Scientist: The target is a FixH family protein from Niallia: MEVVIETPETIKVNEEVVIKVLVTQGDEKVEDADKVEFEINKSGEETSEKIIGRHKGDGIYFITKTFQDVGEYSVIAHVTARDMYNMPKKEFTVVPAE
The starting binder is this nanobody: QVQLVESGGGLVQAGGSLRLSCAASGRTDSIYIMGWFRQAPGKERDIVAAILVDDGPTYYADSVKGRFTISRDNAKNTVYLQMNSLKPEDTAVYYCNARRSDDEVGIAYLSWGQGTQVTVSS

Predicted complex (target, then binder):
């Protein structure tokens, strides 16, 4: 089972963004994941925010979020499906709005 | 708070085996993921393997699939990493990690062990 995170590399504060994953197994879009949970961590912090993702169709699971603080962040997508578990990670930067 | 104590690291020749242990103590009742990460000199800390404590499925990095096995002893809040067919590129400091959940507020608390050195010689 493959899980691919899609986020912008750079996100502006106070701007709502969509963070999503595509979940596949071979050529199949996995539409019946048991759980998709996004864990968002700001670099240097001991806690993470956890947000349950929603299936929008075609194996795409997503959240929406507005960031209020600049910094370096990571997101981990915890995906359980088909008795399998994947947890890809992607880093991104939140910058001041223009 | 959760304390994690790693053991089992050491020096081993290529092709050999080691078993790492990580014992969790403290507020262990809300731990939902335990796992192993490793960091080689000049590299970032990378995921090796993880286990979901309630559901039982496991995750392995591609570089260790088929060689490493993560397992858990629920009675002791202990996770193990059996490392077989070791290669020089497995040389790193191995860190245990636990994620504790506060579902009421959507927060995960991350705890790390002190690390245990694994050195694989040719």
């Amino acid at each position: 089972m493959e899980v691919v995170i899609e986020t912008p590399e750079t996100i502006k504060v106070n701007e709502e963004v969509v963070i999503k994953v595509l979940v596949t197994q071979g050529d199949e879009k996995v539409e019946d994941a048991d759980k998709v949970e996004f864990e968002i961590n700001k670099s240097g912090e001991e806690t993470s925010e956890k947000i349950i993702g929603r299936h929008k169709g075609d194996g795409i699971y997503f959240i929406t979020k507005t960031f209020q603080d600049v910094g370096e962040y990571s997101v981990i997508a915890h995906v359980t499906a088909r008795d399998m578990y994947n947890m890809p990670k992607k880093e991104f930067t939140v910058v001041p709005a223009e | 708070q959760v304390q994690l104590v790693e053991s089992g690291g050491g020096l081993v020749q290529a092709g050999g085996s080691l078993r790492l242990s990580c014992a969790a103590s403290g507020r262990t009742d809300s731990i939902y993921i335990m796992g192993w990460f490793r960091q080689a000199p000049g590299k970032e800390r990378d995921i090796v393997a993880a286990i979901l404590v309630d559901d039982g499925p496991t995750y392995y990095a591609d570089s260790v699939k088929g060689r490493f096995t993560i397992s858990r002893d629920n009675a002791k809040n202990t996770v193990y990493l059996q490392m077989n067919s070791l290669k020089p590129e497995d040389t790193a400091v191995y860190y245990c990690n636990a994620r504790r959940s506060d579902d009421e507020v959507g927060i995960a608390y991350l705890s790390w062990g002190q690390g245990t050195q694994v050195t694989v010689s040719s």

Colleague: Every structure here, and every gain, loss or lack of change, is computed rather than measured.

Scientist: Numbering each chain sequentially, does the binder mutant with Tyr32→Trp, Ile33→Leu and Tyr59→Met improve binding?

Colleague: Yes, an improvement is predicted. In CDR1, Tyr32 hardly reaches the target, whereas the larger Trp rests against target Lys50 and His78. Position 33 shifts from target His78 to Tyr85 and Met87, and Met59 in CDR2 keeps those same two partners while losing Asn86. The added nonpolar packing may help, though no single replacement can be credited. All three carry forward.

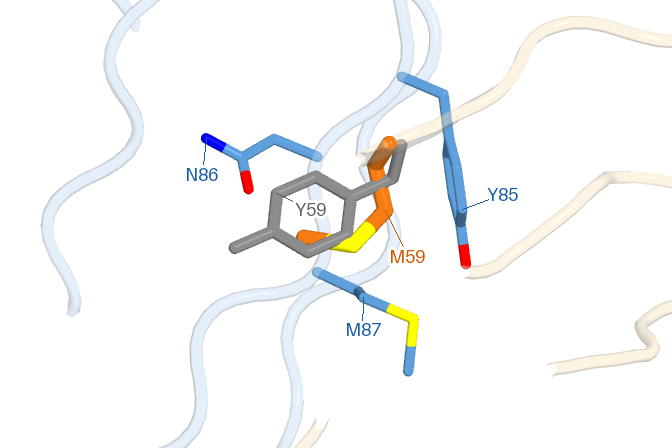
Tyr59→Met, with the old side chain gray, the new one orange and target Tyr85, Asn86 and Met87 blue. Dashes in these pictures mark polar contacts in a single prediction; the description keeps to bonds found in a majority of the models.

Scientist: Is binding preserved, improved or reduced following Leu33→Tyr, Thr58→Ser and Ser101→Gly?

Colleague: Greatly reduced, in the prediction. Tyr33 adds target His78 to its partners Tyr85 and Met87, and position 58 still only grazes Tyr85. In CDR3, Gly101 lacks serine's hydroxyl and loses the hydrogen bond to target Lys50. That loss or crowding by the tyrosine could be responsible.

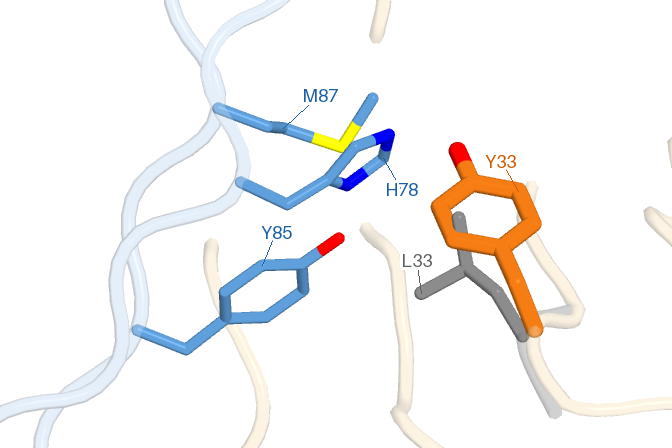
Leu33→Tyr beside target His78, Tyr85 and Met87.

Scientist: Suppose Val105→Ser were introduced into the best design so far. What would happen?

Colleague: Binding is expected to improve, so Ser105 stays. Valine at this CDR3 position lies against target Ile52, while serine only brushes Ile52 and Lys50. The contacts don't explain the gain, though a small polar residue may suit the loop.

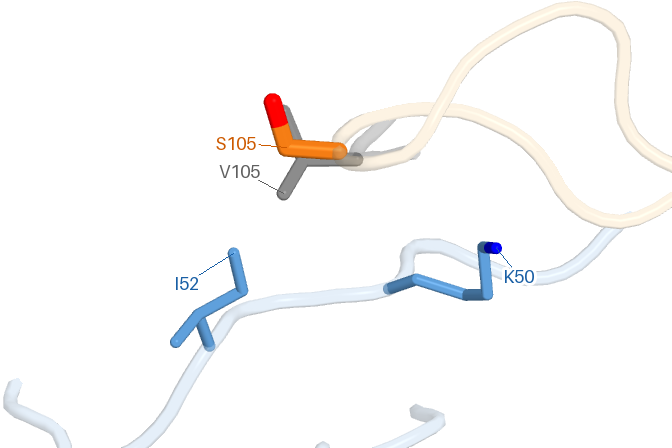
Val105→Ser near target Lys50 and Ile52.

Scientist: Is the mutant with Leu33→Ile, Ala50→Val and Leu52→Phe an improvement?

Colleague: No, a large predicted regression. Beforehand, both leucines sit against target Tyr85, with binder Ala50 just within reach of it. The mutant cannot be placed reliably on the target, so its contacts are unknown. Extra bulk and altered branching may overcrowd this patch.

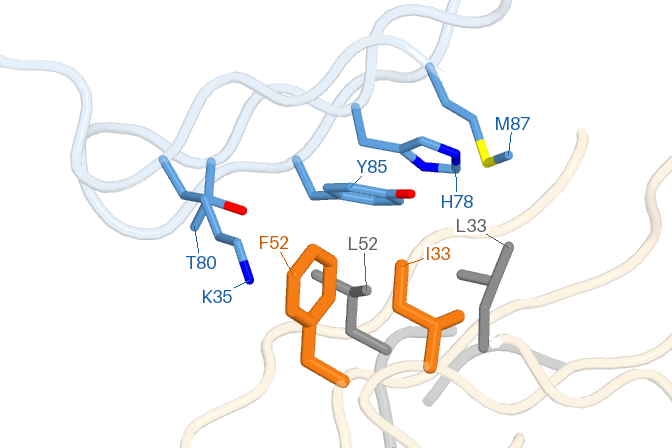
Leu33→Ile and Leu52→Phe with target Lys35, His78, Thr80, Tyr85 and Met87.

Scientist: Does Asp103→Glu preserve, improve or reduce binding?

Colleague: It sharply reduces modelled binding. Asp103 forms a salt bridge with target Lys50 in the starting design but scarcely meets it in the best design so far. Glutamate, equally charged and one carbon longer, makes no lasting contact. So small a change in contacts doesn't explain the drop.

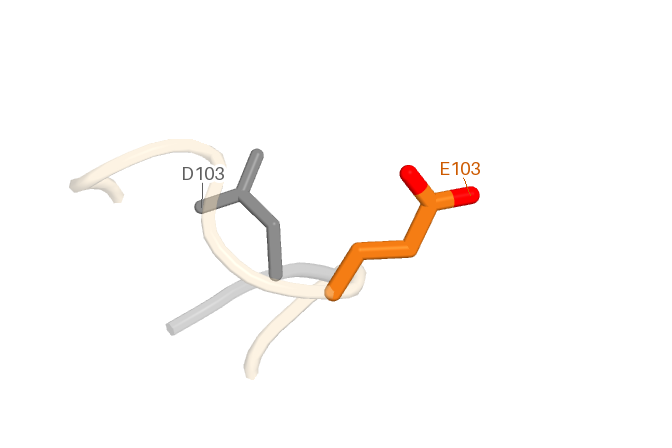
Asp103→Glu, with no target residue near enough to be drawn.

Scientist: What would happen to binding with Leu52→Gly?

Colleague: It is predicted to weaken greatly. Glycine removes the side chain that leans on target Tyr85, and no trustworthy arrangement of the complex emerges. This suggests that leucine against the aromatic ring is an important anchor.

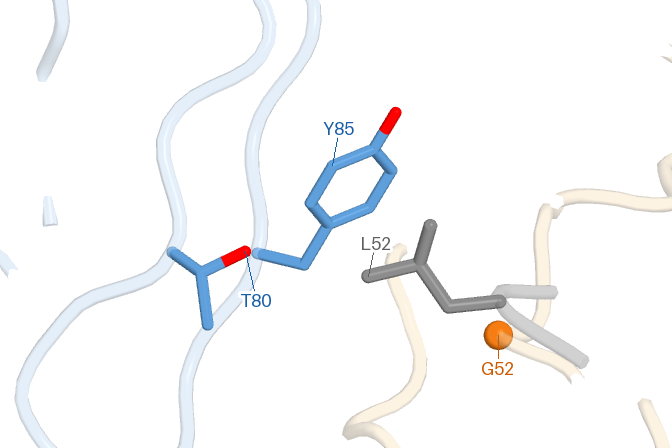
Leu52→Gly beside target Thr80 and Tyr85.

Scientist: Does Leu110→Phe represent an improvement?

Colleague: No, computed binding falls steeply. Both residues make a backbone hydrogen bond with target Glu46 and contact Glu46 and Thr47, and the ring also reaches Asn41. A bulky aromatic may suit this polar edge poorly, but the contacts show no clear cause.

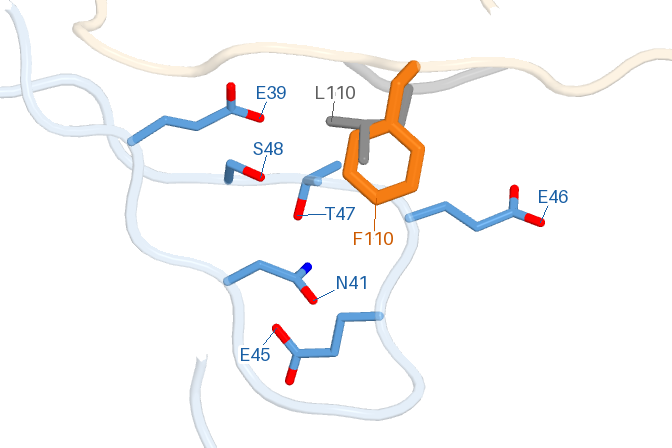
Leu110→Phe with target residues including Asn41, Glu46 and Thr47.

Scientist: Is binding preserved, improved or reduced after Asp55→Thr and Pro57→Leu?

Colleague: Improved, by the prediction, and both CDR2 replacements are kept. Pro57 lies against target Tyr85, whereas Leu57 reaches Asp83 in a target loop. Position 55 makes no stable contact either way. The new packing, a freer backbone or less negative charge facing an acidic target could each contribute.

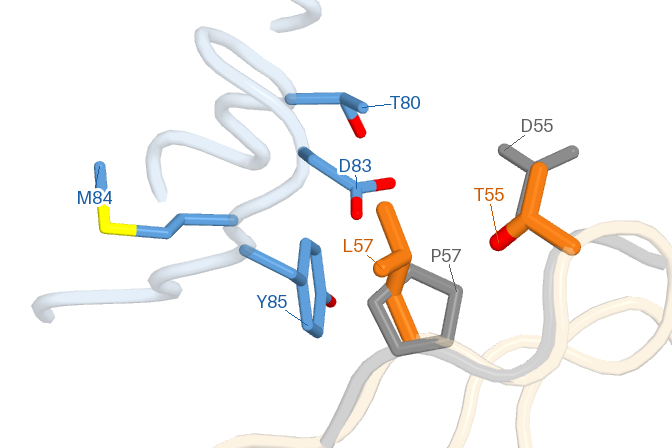
Pro57→Leu and Asp55→Thr with target Thr80, Asp83, Met84 and Tyr85.

Scientist: Suppose Ser101→Thr, Ala108→Gly and Leu110→Phe came in together. What then?

Colleague: Binding is expected to weaken. Thr101 keeps the hydrogen bond to target Lys50, and Phe110 again reaches target Asn41. Positions 108 and 110 retain their backbone bonds, but Gly108 no longer rests on Lys50, and binder Gly106 loses its backbone bond to that lysine. A looser CDR3 may contribute, although Phe110 is already unfavorable alone.

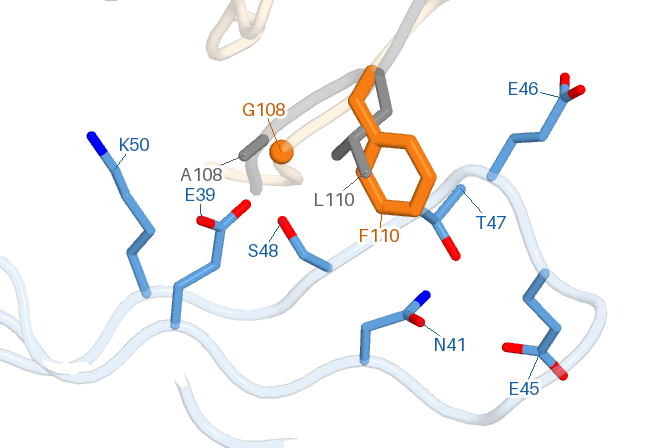
Leu110→Phe and Ala108→Gly with target residues including Asn41, Glu46, Ser48 and Lys50.

Scientist: Does pairing Gly106→Tyr with Leu110→Pro improve binding?

Colleague: No, the prediction is a severe regression. Tyr106 keeps the backbone bond with target Lys50, but proline has no amide hydrogen, and the bond from position 110 to target Glu46 disappears. Binder Trp32 also leaves Lys50, while binder Ala108 gains target Glu39. Disrupted backbone pairing is a plausible cause, though neither replacement is isolated.

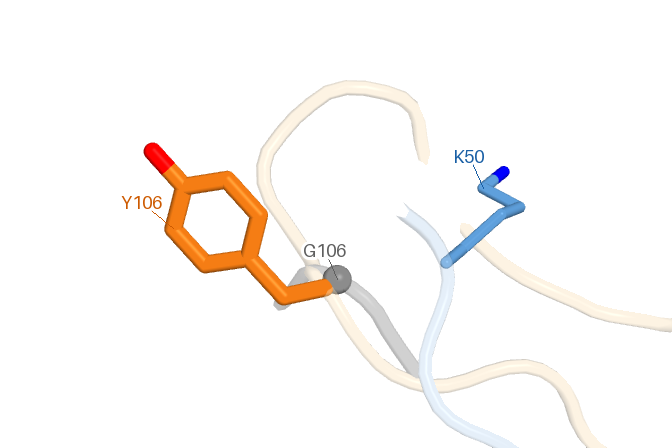
Gly106→Tyr beside target Lys50.

Scientist: With Leu52→Gly and Leu110→Met, does binding hold, rise or fall?

Colleague: Modelled binding falls a long way. Met110 keeps the backbone bond to target Glu46 and nestles against it, but Gly52 loses target Tyr85. Binder Leu57 picks up target Met84, and binder Ala108 moves its packing from Lys50 to Ser48. Since Gly52 alone is so damaging, it is the likelier cause.

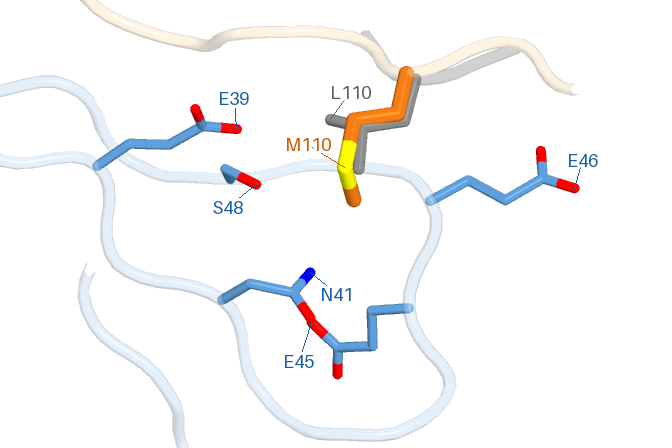
Leu110→Met with target residues including Asn41, Glu46 and Ser48.

Scientist: What if Leu52→Gln and Leu57→Pro were introduced?

Colleague: Much weaker binding is predicted. Gln52 still meets target Tyr85 and adds a hydrogen bond to Thr80, while Pro57 largely gives up target Asp83. At target Lys50, binder Ser101 gains packing and Asp103 a salt bridge, but Trp32 and Ala108 pull away. The new polar bonds apparently cannot make up for the lost packing.

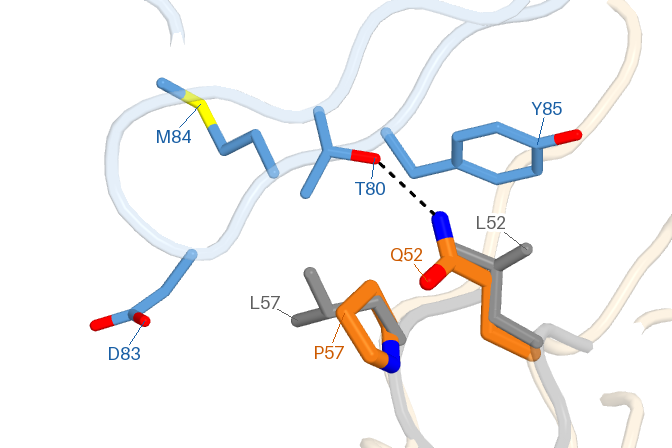
Leu57→Pro and Leu52→Gln with target Thr80, Asp83, Met84 and Tyr85.

Scientist: Is the mutant carrying Trp32→Tyr, Thr58→Met and Leu110→His any better?

Colleague: No, a predicted regression. Tyr32 loses tryptophan's hold on target Lys50 and His78, binder Leu33 loses target Met87, and position 58 remains peripheral. His110 keeps its backbone bond and adds hydrogen bonds to target Glu39 and Ser48. This fits a useful role for the large ring at 32 without proving it.

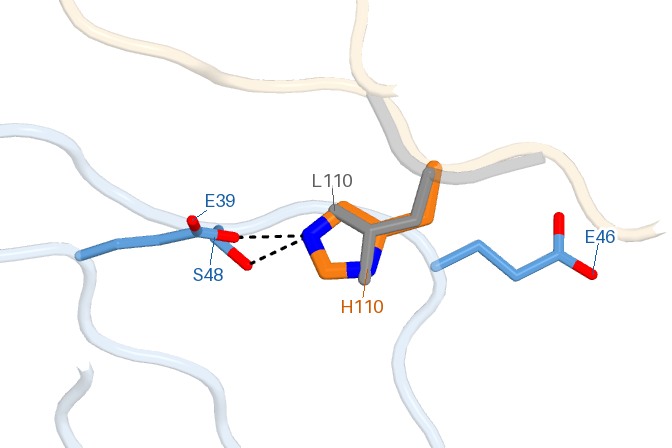
Leu110→His beside target Glu39, Glu46 and Ser48.

Scientist: Is binding preserved, improved or reduced by Met59→Leu, Gly106→Tyr and Leu110→Pro?

Colleague: Heavily reduced, as computed. Leu59 keeps target Tyr85 and Met87 and adds Asn86. Tyr106 retains its backbone bond, while Pro110 again loses the one to target Glu46. Binder Trp32 and Ala108 come off target Lys50, and Ala108 replaces Arg99 in packing against target Glu39. The last two replacements fare badly without Leu59, so its own effect is unclear.

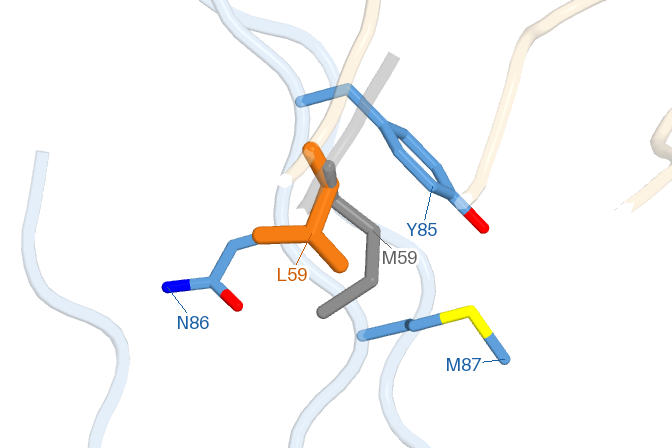
Met59→Leu with target Tyr85, Asn86 and Met87.

Scientist: Suppose the replacement were Ala108→Ser. What would happen?

Colleague: Little change in binding is expected, and Ala108 stays. Serine keeps the backbone bond to target Ser48 but loses the contact with Lys50, while binder Leu110 settles against target Glu46 and Thr47. These shifts may offset each other.

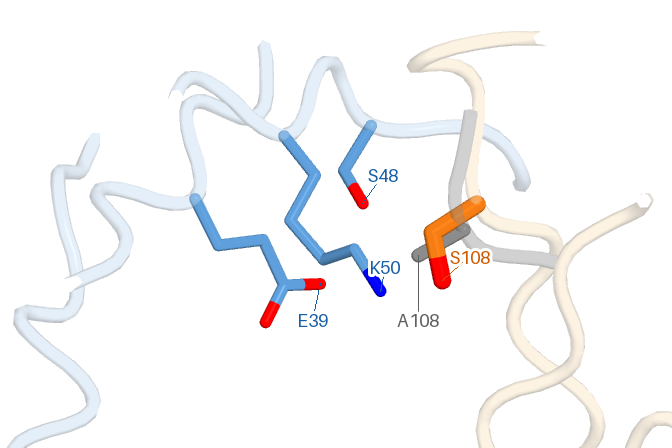
Ala108→Ser near target Glu39, Ser48 and Lys50.

Scientist: Does Arg99→Thr improve binding?

Colleague: No, it is a large predicted setback. Arg99 in CDR3 lies along target Glu39 and forms a salt bridge with it. Short, neutral threonine hardly reaches that far, and new packing of binder Ala108 on target Ser48 doesn't compensate. The charge pair therefore looks important.

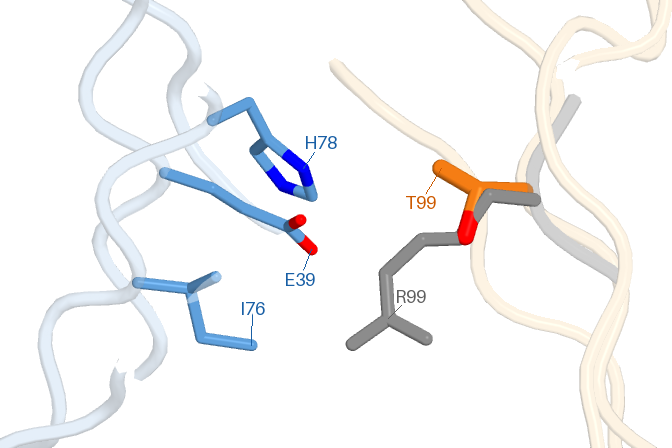
Arg99→Thr with target Glu39, Ile76 and His78.

Scientist: Which design is best overall?

Colleague: The one with Tyr32→Trp, Ile33→Leu, Asp55→Thr, Pro57→Leu, Tyr59→Met and Val105→Ser. Its interface is modelled with confidence, and it is predicted to bind far better than the starting design.
Its sequence is: QVQLVESGGGLVQAGGSLRLSCAASGRTDSIWLMGWFRQAPGKERDIVAAILVDTGLTMYADSVKGRFTISRDNAKNTVYLQMNSLKPEDTAVYYCNARRSDDESGIAYLSWGQGTQVTVSS

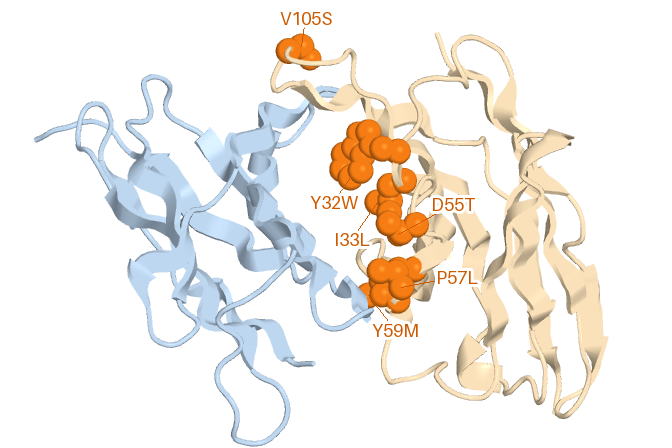
The final complex, with the target pale blue, the binder pale orange and side chains that differ from the start as orange spheres.

Scientist: So what does this target want from a binder?

Colleague: The predictions favor nonpolar side chains of moderate size around target Tyr85 and Met87, supplied by binder Leu52, Leu33, Met59 and framework Ile47. They favor a long, positive Arg99 opposite target Glu39. Binder Trp32 against target Lys50 and His78, Leu57 against Asp83 and a hydroxyl at 101 for Lys50 also look useful, though that evidence comes from combined replacements.

In CDR3, they favor backbone pairing of Gly106, Ala108 and Leu110 with target Lys50, Ser48 and Glu46, with binder Ile107 and Tyr109 resting on target Thr47. Serine is preferred to valine at 105, and aspartate to glutamate at 103.

They argue against stripping the side chain from 52, losing the arginine at 99 or placing phenylalanine, and probably proline, at 110. Extra contacts alone are no guarantee, since several mutants gain them while their predicted binding falls.